Tuning a nanobody against a sigma-70 family sigma factor

The starting design is a 120-residue nanobody that sits against a mostly helical surface of its target, a sigma-70 family RNA polymerase sigma factor. All structures and binding effects here are computed predictions, not measurements.

Target: MTAAPGPGPRNGPPLGSRPARAPSDGRDPHDPGVSLARAALAGDTLAIQDLLAHLAPYVARICGPIALDDGPDAAQEALVAVFRSLRTLREPAALYGWTRAIAVREAVRVARRAARARPAELADLPAPDDPELAADIRDVLTRLSPEHRAVLVLRDLEGLDERAASRLLDIPAGTVKSRLHRARESFRKAWSA

Starting binder: QVQLQESGGGLVQPGGSLRLSCAASGSISSFIFVGWYRQTPGNQRELVATIDSDGRTDYADSLKGRFTISRENAENTVYLQMNSLKPEDTAIYYCKYLLIGGRRPFATYWGQGTQVTVSS

Numbering is sequential along each chain, not by an antibody scheme. The binder's CDR3 loop lays I100 and F106 on a largely hydrophobic patch around target P65, while binder F33 and L98 cover target F187 and W191. In CDR2, aspartates form salt bridges with target R155, R184 and R188.

Binder I32 rests against target D156 and F187, while binder A107 and T108 graze the loop around target L133. What happens to binding when the design carries I32N, A107P and T108E?

Result: Binding probably deteriorates sharply. No reliable pose emerges. Lost hydrophobic contact or a proline-stiffened CDR3 could be responsible, but the substitutions cannot be separated.

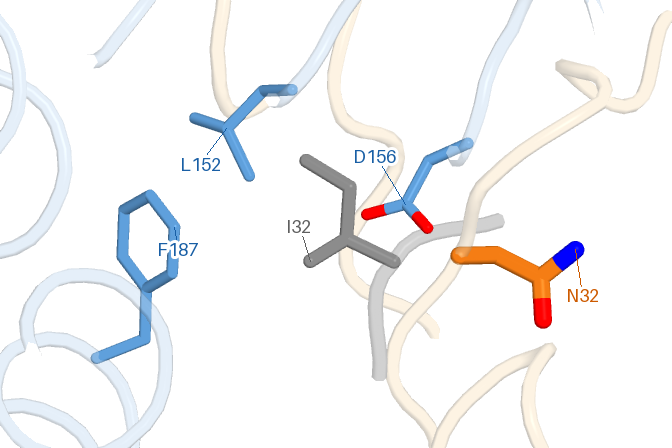
I32N near target L152, D156 and F187, with the old side chain gray, the new one orange and target residues blue. Here and below, any dashes link polar atoms that lie close in one sampled model; the text goes by what most predictions agree on, which may be fewer bonds.

Binder R104 forms salt bridges with target D130 and E132. Would R104D make the binder better?

Result: Probably not; it looks far worse. The binder has no convincing placement, plausibly because attraction to the acidic pair becomes repulsion.

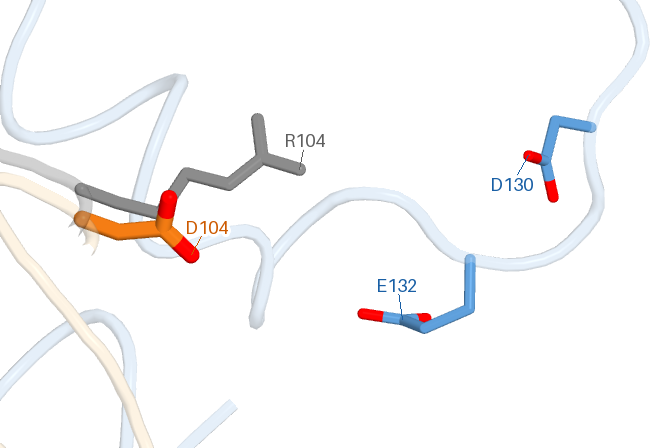
R104D beside target D130 and E132.

Binder F106 nestles against target P65, L68 and L141. Does the F106N design gain or lose affinity?

Result: It is predicted to lose a great deal. Its position becomes uncertain, and small, polar asparagine is likely a poor partner for these hydrophobic residues.

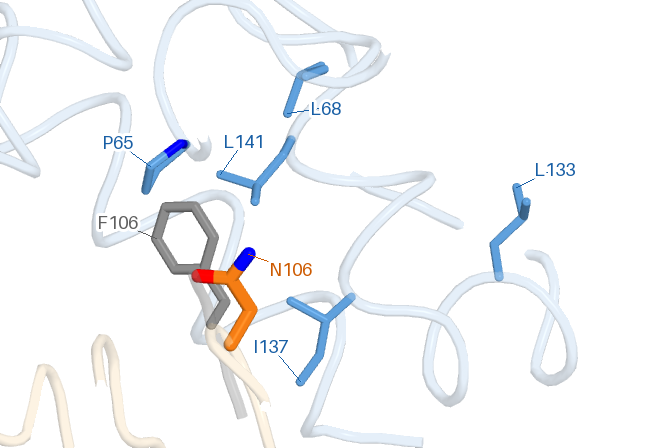
F106N among target P65, L68, L133, I137 and L141.

Binder G102, in CDR3, makes no lasting contact with the target. Would you expect G102S to loosen the binder's hold?

Result: No, the predicted hold tightens, and this design becomes the current lead. Serine makes no lasting contact either, but the pose shifts. Binder Y37 moves its hydrogen bond from the backbone of target W191 to that of S192, and binder K96 bonds to the W191 backbone instead. The benefit may be indirect, through a less flexible loop.

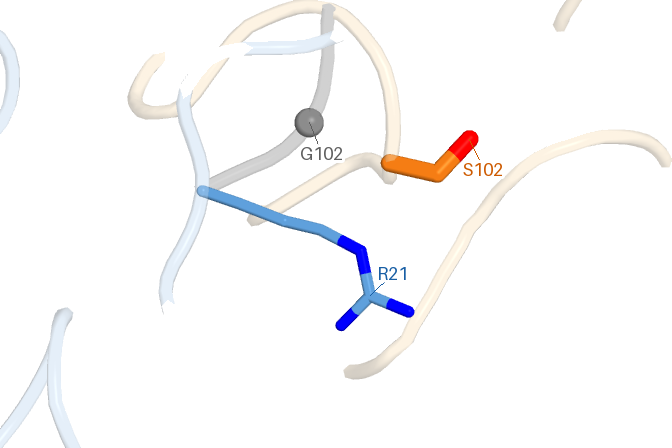
G102S, with target R21 drawn.

In the current lead, binder I100 touches target D156 and L157. How does I100F compare in affinity?

Result: It is predicted to fall far short, with no dependable pose. The larger ring may be hard to accommodate in this particular design.

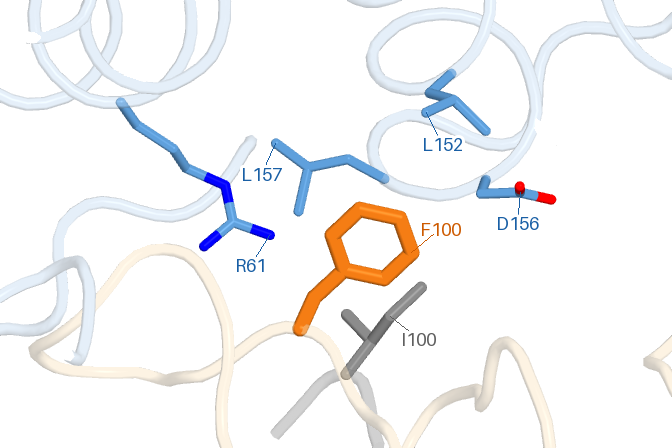
I100F near target R61, L152, D156 and L157.

Binder F33 contacts target R184, F187, R188 and W191. Binder T57 has no steady partner, and T108 hydrogen-bonds to target W191. What happens to binding with F33M, T57A and T108D?

Result: Binding probably improves greatly, and all three substitutions join the current lead. In a shifted pose, binder M33 keeps the old contacts except target R184, and A57 still has no partner. Binder D108 lies against target L133 and hydrogen-bonds to the backbone at E132 and A134. Anchoring this target loop may help, as may methionine's flexibility, but no substitution can take the credit alone.

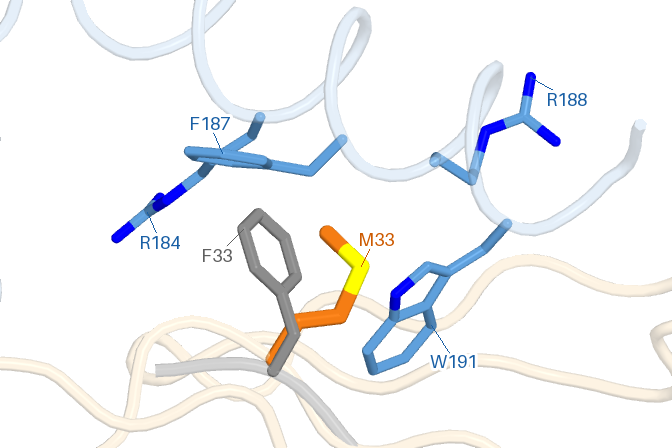
F33M beside target R184, F187, R188 and W191.

Binder S53 hydrogen-bonds to target D156 and R184. Binder I100 now touches target P65, L152, V153, D156 and L157, and binder R104 pairs with target D130 and E132. Would S53V, I100L and R104H make the binder better?

Result: Probably not; it looks far worse, and no clear binding mode appears. Valine lacks serine's hydroxyl, leucine branches differently and histidine is mostly uncharged, so any of them could contribute.

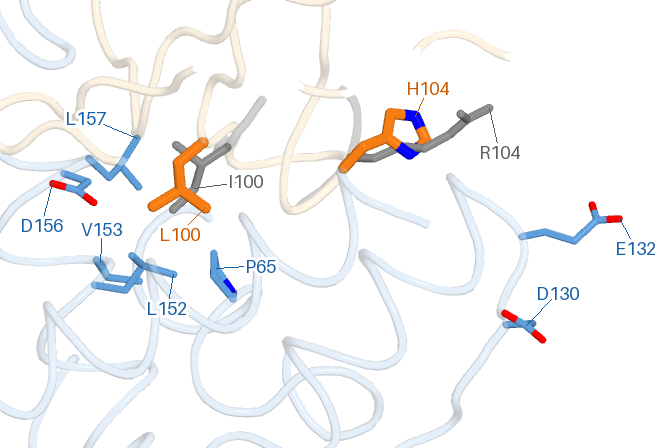
I100L and R104H with target P65, D130, E132, L152, V153, D156 and L157.

The current lead still bridges R104 to target D130 and E132. Does R104D gain or lose affinity in this newer background?

Result: Predicted affinity again drops steeply, leaving no trustworthy pose. The repeat supports the idea that these target acids repel an aspartate here.

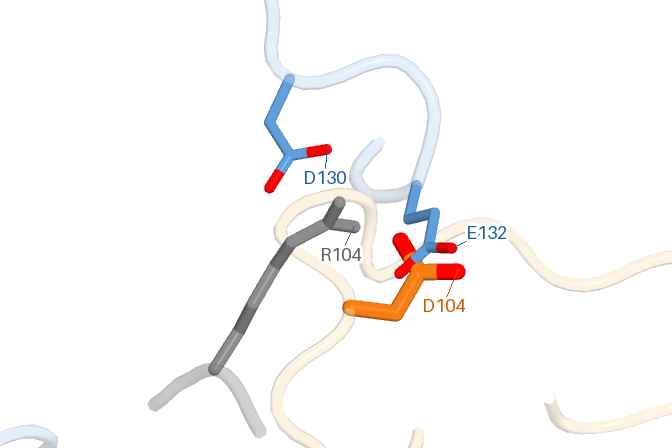
R104D overlaid on the earlier pose, with target D130 and E132.

Binder V34 only brushes target W191, I100 sits between target P65 and the helix bearing L152, and binder F106 touches target P65, L68, L133 and L141. Would you expect V34A, I100F and F106Y to loosen the hold?

Result: No, the modelled hold tightens, making this the current lead. Binder A34 remains marginal and F100 keeps isoleucine's partners. Binder Y106 adds contact with target L152 and a hydrogen bond to the P65 backbone, while the shifted pose separates binder R104 from target E132. The new bond may help, though its effect is not isolated. Since I100F alone fares badly in an earlier lead, its fit seems to depend on the surrounding substitutions.

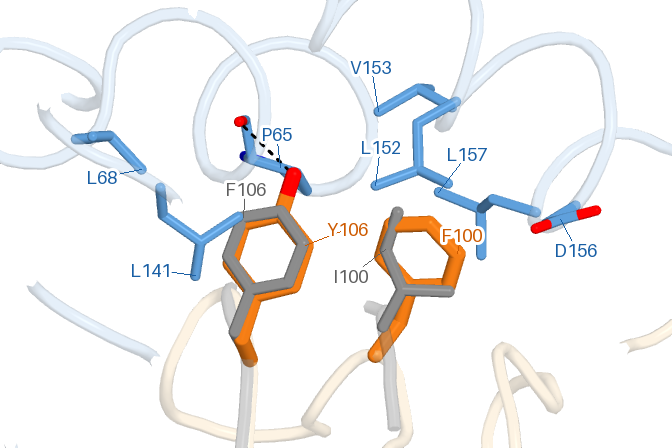
F106Y and I100F with target P65, L68, L141, L152, V153, D156 and L157.

Binder F100 spans target P65, L152, V153, D156 and L157. How does F100L compare with the current lead?

Result: Its predicted affinity falls far short. The pose moves, leucine misses target L152 and V153, and binder Y106 also loses L152. Isoleucine can reach both residues, so shape probably matters as well as size.

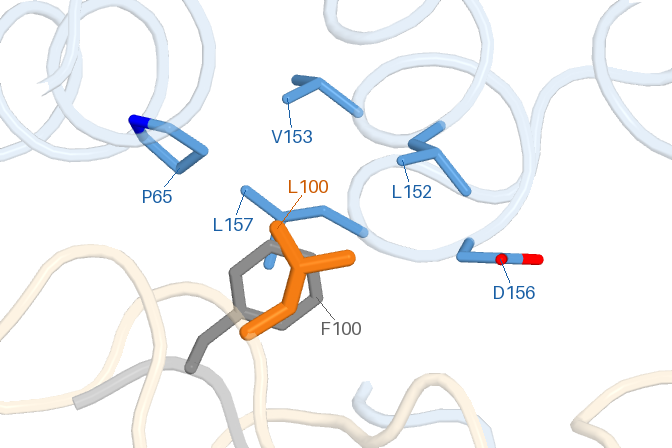
F100L against target P65, L152, V153, D156 and L157.

Binder I32 now leans on target L152 and F187. What happens to binding with I32T?

Result: Binding probably deteriorates sharply. Threonine keeps target F187 and gains a hydrogen bond to D156, but loses L152. As the pose shifts, binder F100 also leaves target L152, and binder Y106 loses its bond to target P65. The polar contact apparently cannot repay the disturbed packing.

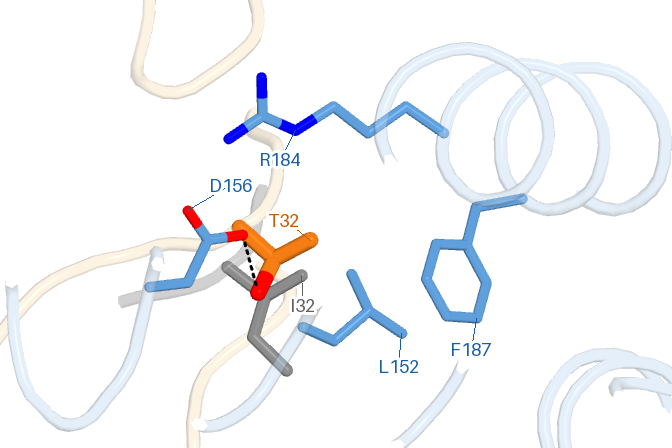
I32T near target L152, D156, R184 and F187.

Binder D52 forms salt bridges with target R184 and R188, while binder G35 and Y109 just skim target W191 and E132, respectively. Would G35L, D52S and Y109R make the binder better?

Result: Probably not; it looks far worse, with no reliable placement. Lost charge pairing and crowding near target W191 are both plausible causes.

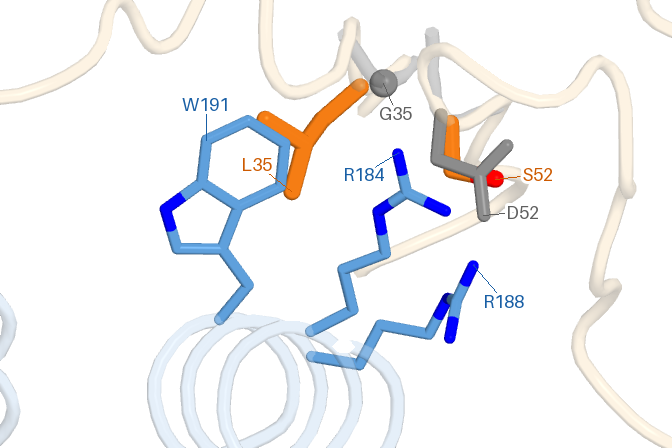
D52S and G35L with target R184, R188 and W191.

Binder S29 grazes target R61, Y106 fills the patch around target P65, and binder D108 holds the target loop from E132 to A134. Does a design with S29Y, Y106V and D108N gain or lose affinity?

Result: It is predicted to lose affinity. Binder Y29 finds no steady partner, V106 touches only target I137 and L141, and binder N108 leaves the loop for target I137 and W191. Giving up both the ring and the loop anchor may explain the decline.

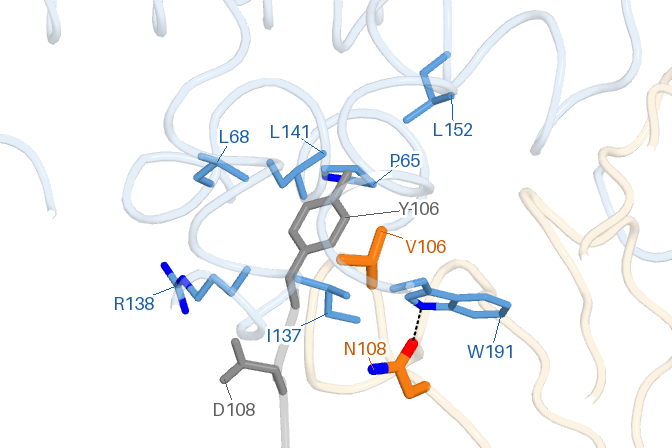
Y106V and D108N with target residues including P65, L68, I137, L141 and W191.

Binder I32 contacts target L152 and F187, and binder M33 covers target F187 and W191. In CDR2, T50 hydrogen-bonds to target R188 and touches W191. Would you expect I32V, M33E and T50W to loosen the hold?

Result: Yes, the predicted hold loosens greatly, and the pose is unresolved. A charge against aromatic rings, or a bulky tryptophan in threonine's space, could be to blame.

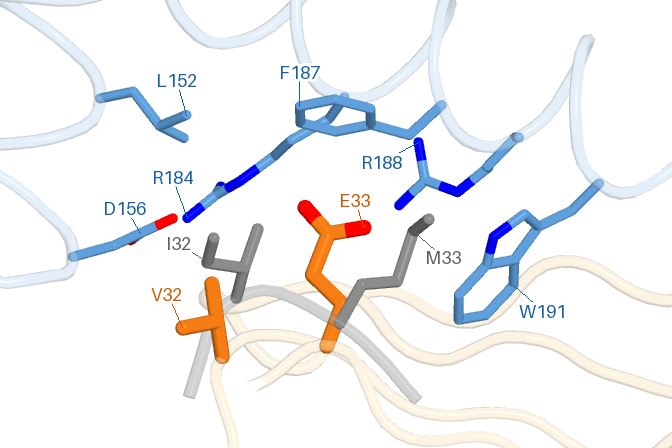
M33E and I32V with target L152, D156, R184, F187, R188 and W191.

Binder I32 still meets target L152 and F187, binder G101 has no lasting contact, and D108 grips the loop around target L133. How does a design with I32V, G101T and D108Y compare with the current lead?

Result: It is predicted to fall far short. Binder V32 touches target D156 instead, T101 finds no partner, and Y108 moves to target I137 and W191. Binder M33 loses target F187, and framework L47 loses target W191 and S192. The new packing seems a poor trade for these contacts and the loop's hydrogen bonds.

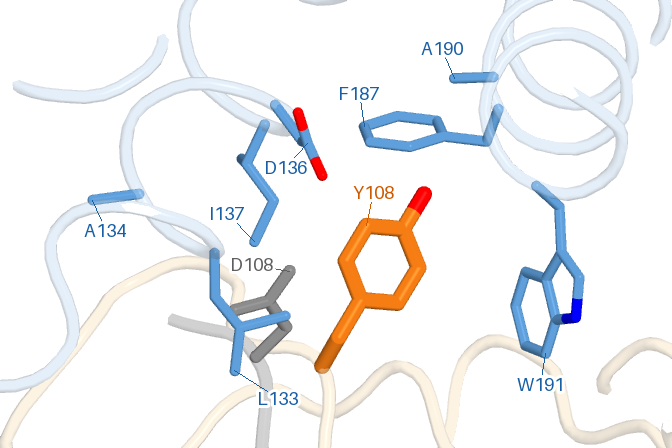
D108Y with target residues including L133, A134, I137 and W191.

The best design overall carries F33M, V34A, T57A, I100F, G102S, F106Y and T108D. It has a confidently modelled interface and is predicted to bind far better than the start.

Final binder: QVQLQESGGGLVQPGGSLRLSCAASGSISSFIMAGWYRQTPGNQRELVATIDSDGRADYADSLKGRFTISRENAENTVYLQMNSLKPEDTAIYYCKYLLFGSRRPYADYWGQGTQVTVSS

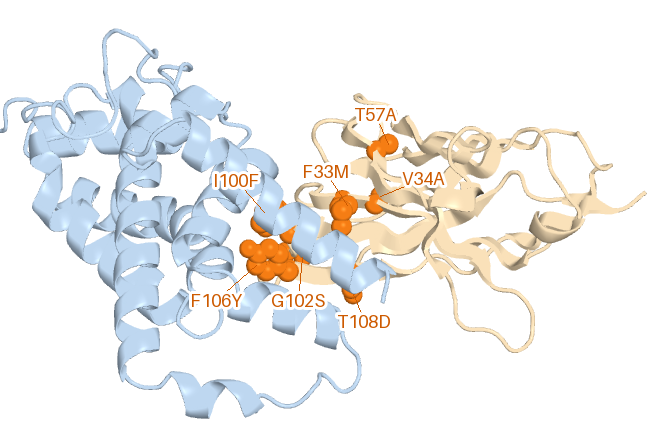
The whole final complex, with the target pale blue, the binder pale orange and side chains that differ from the start as orange spheres.

The predictions favor a hydrophobic center with polar anchors around it. On the binder, that means isoleucine at 32 and nonpolar side chains at 33 and 98 around target F187 and W191. Position 106 suits an aromatic ring against target P65 and L68. Position 100 suits a hydrophobic side chain that reaches target L152 and V153, either isoleucine or, in the appropriate background, phenylalanine. Serine is preferred to glycine at binder position 102, despite making no steady contact.

Around that center, the favored design keeps binder D52 and D54 facing target arginines, T50 and S53 supplying hydrogen bonds, and D108 on the loop around target L133. The predictions argue against small polar residues at binder positions 32 and 106, leucine at 100 and aspartate at 104. Charge at 33, bulk at 35 or 50, and replacing D108 also look risky, though that evidence comes only from combined substitutions.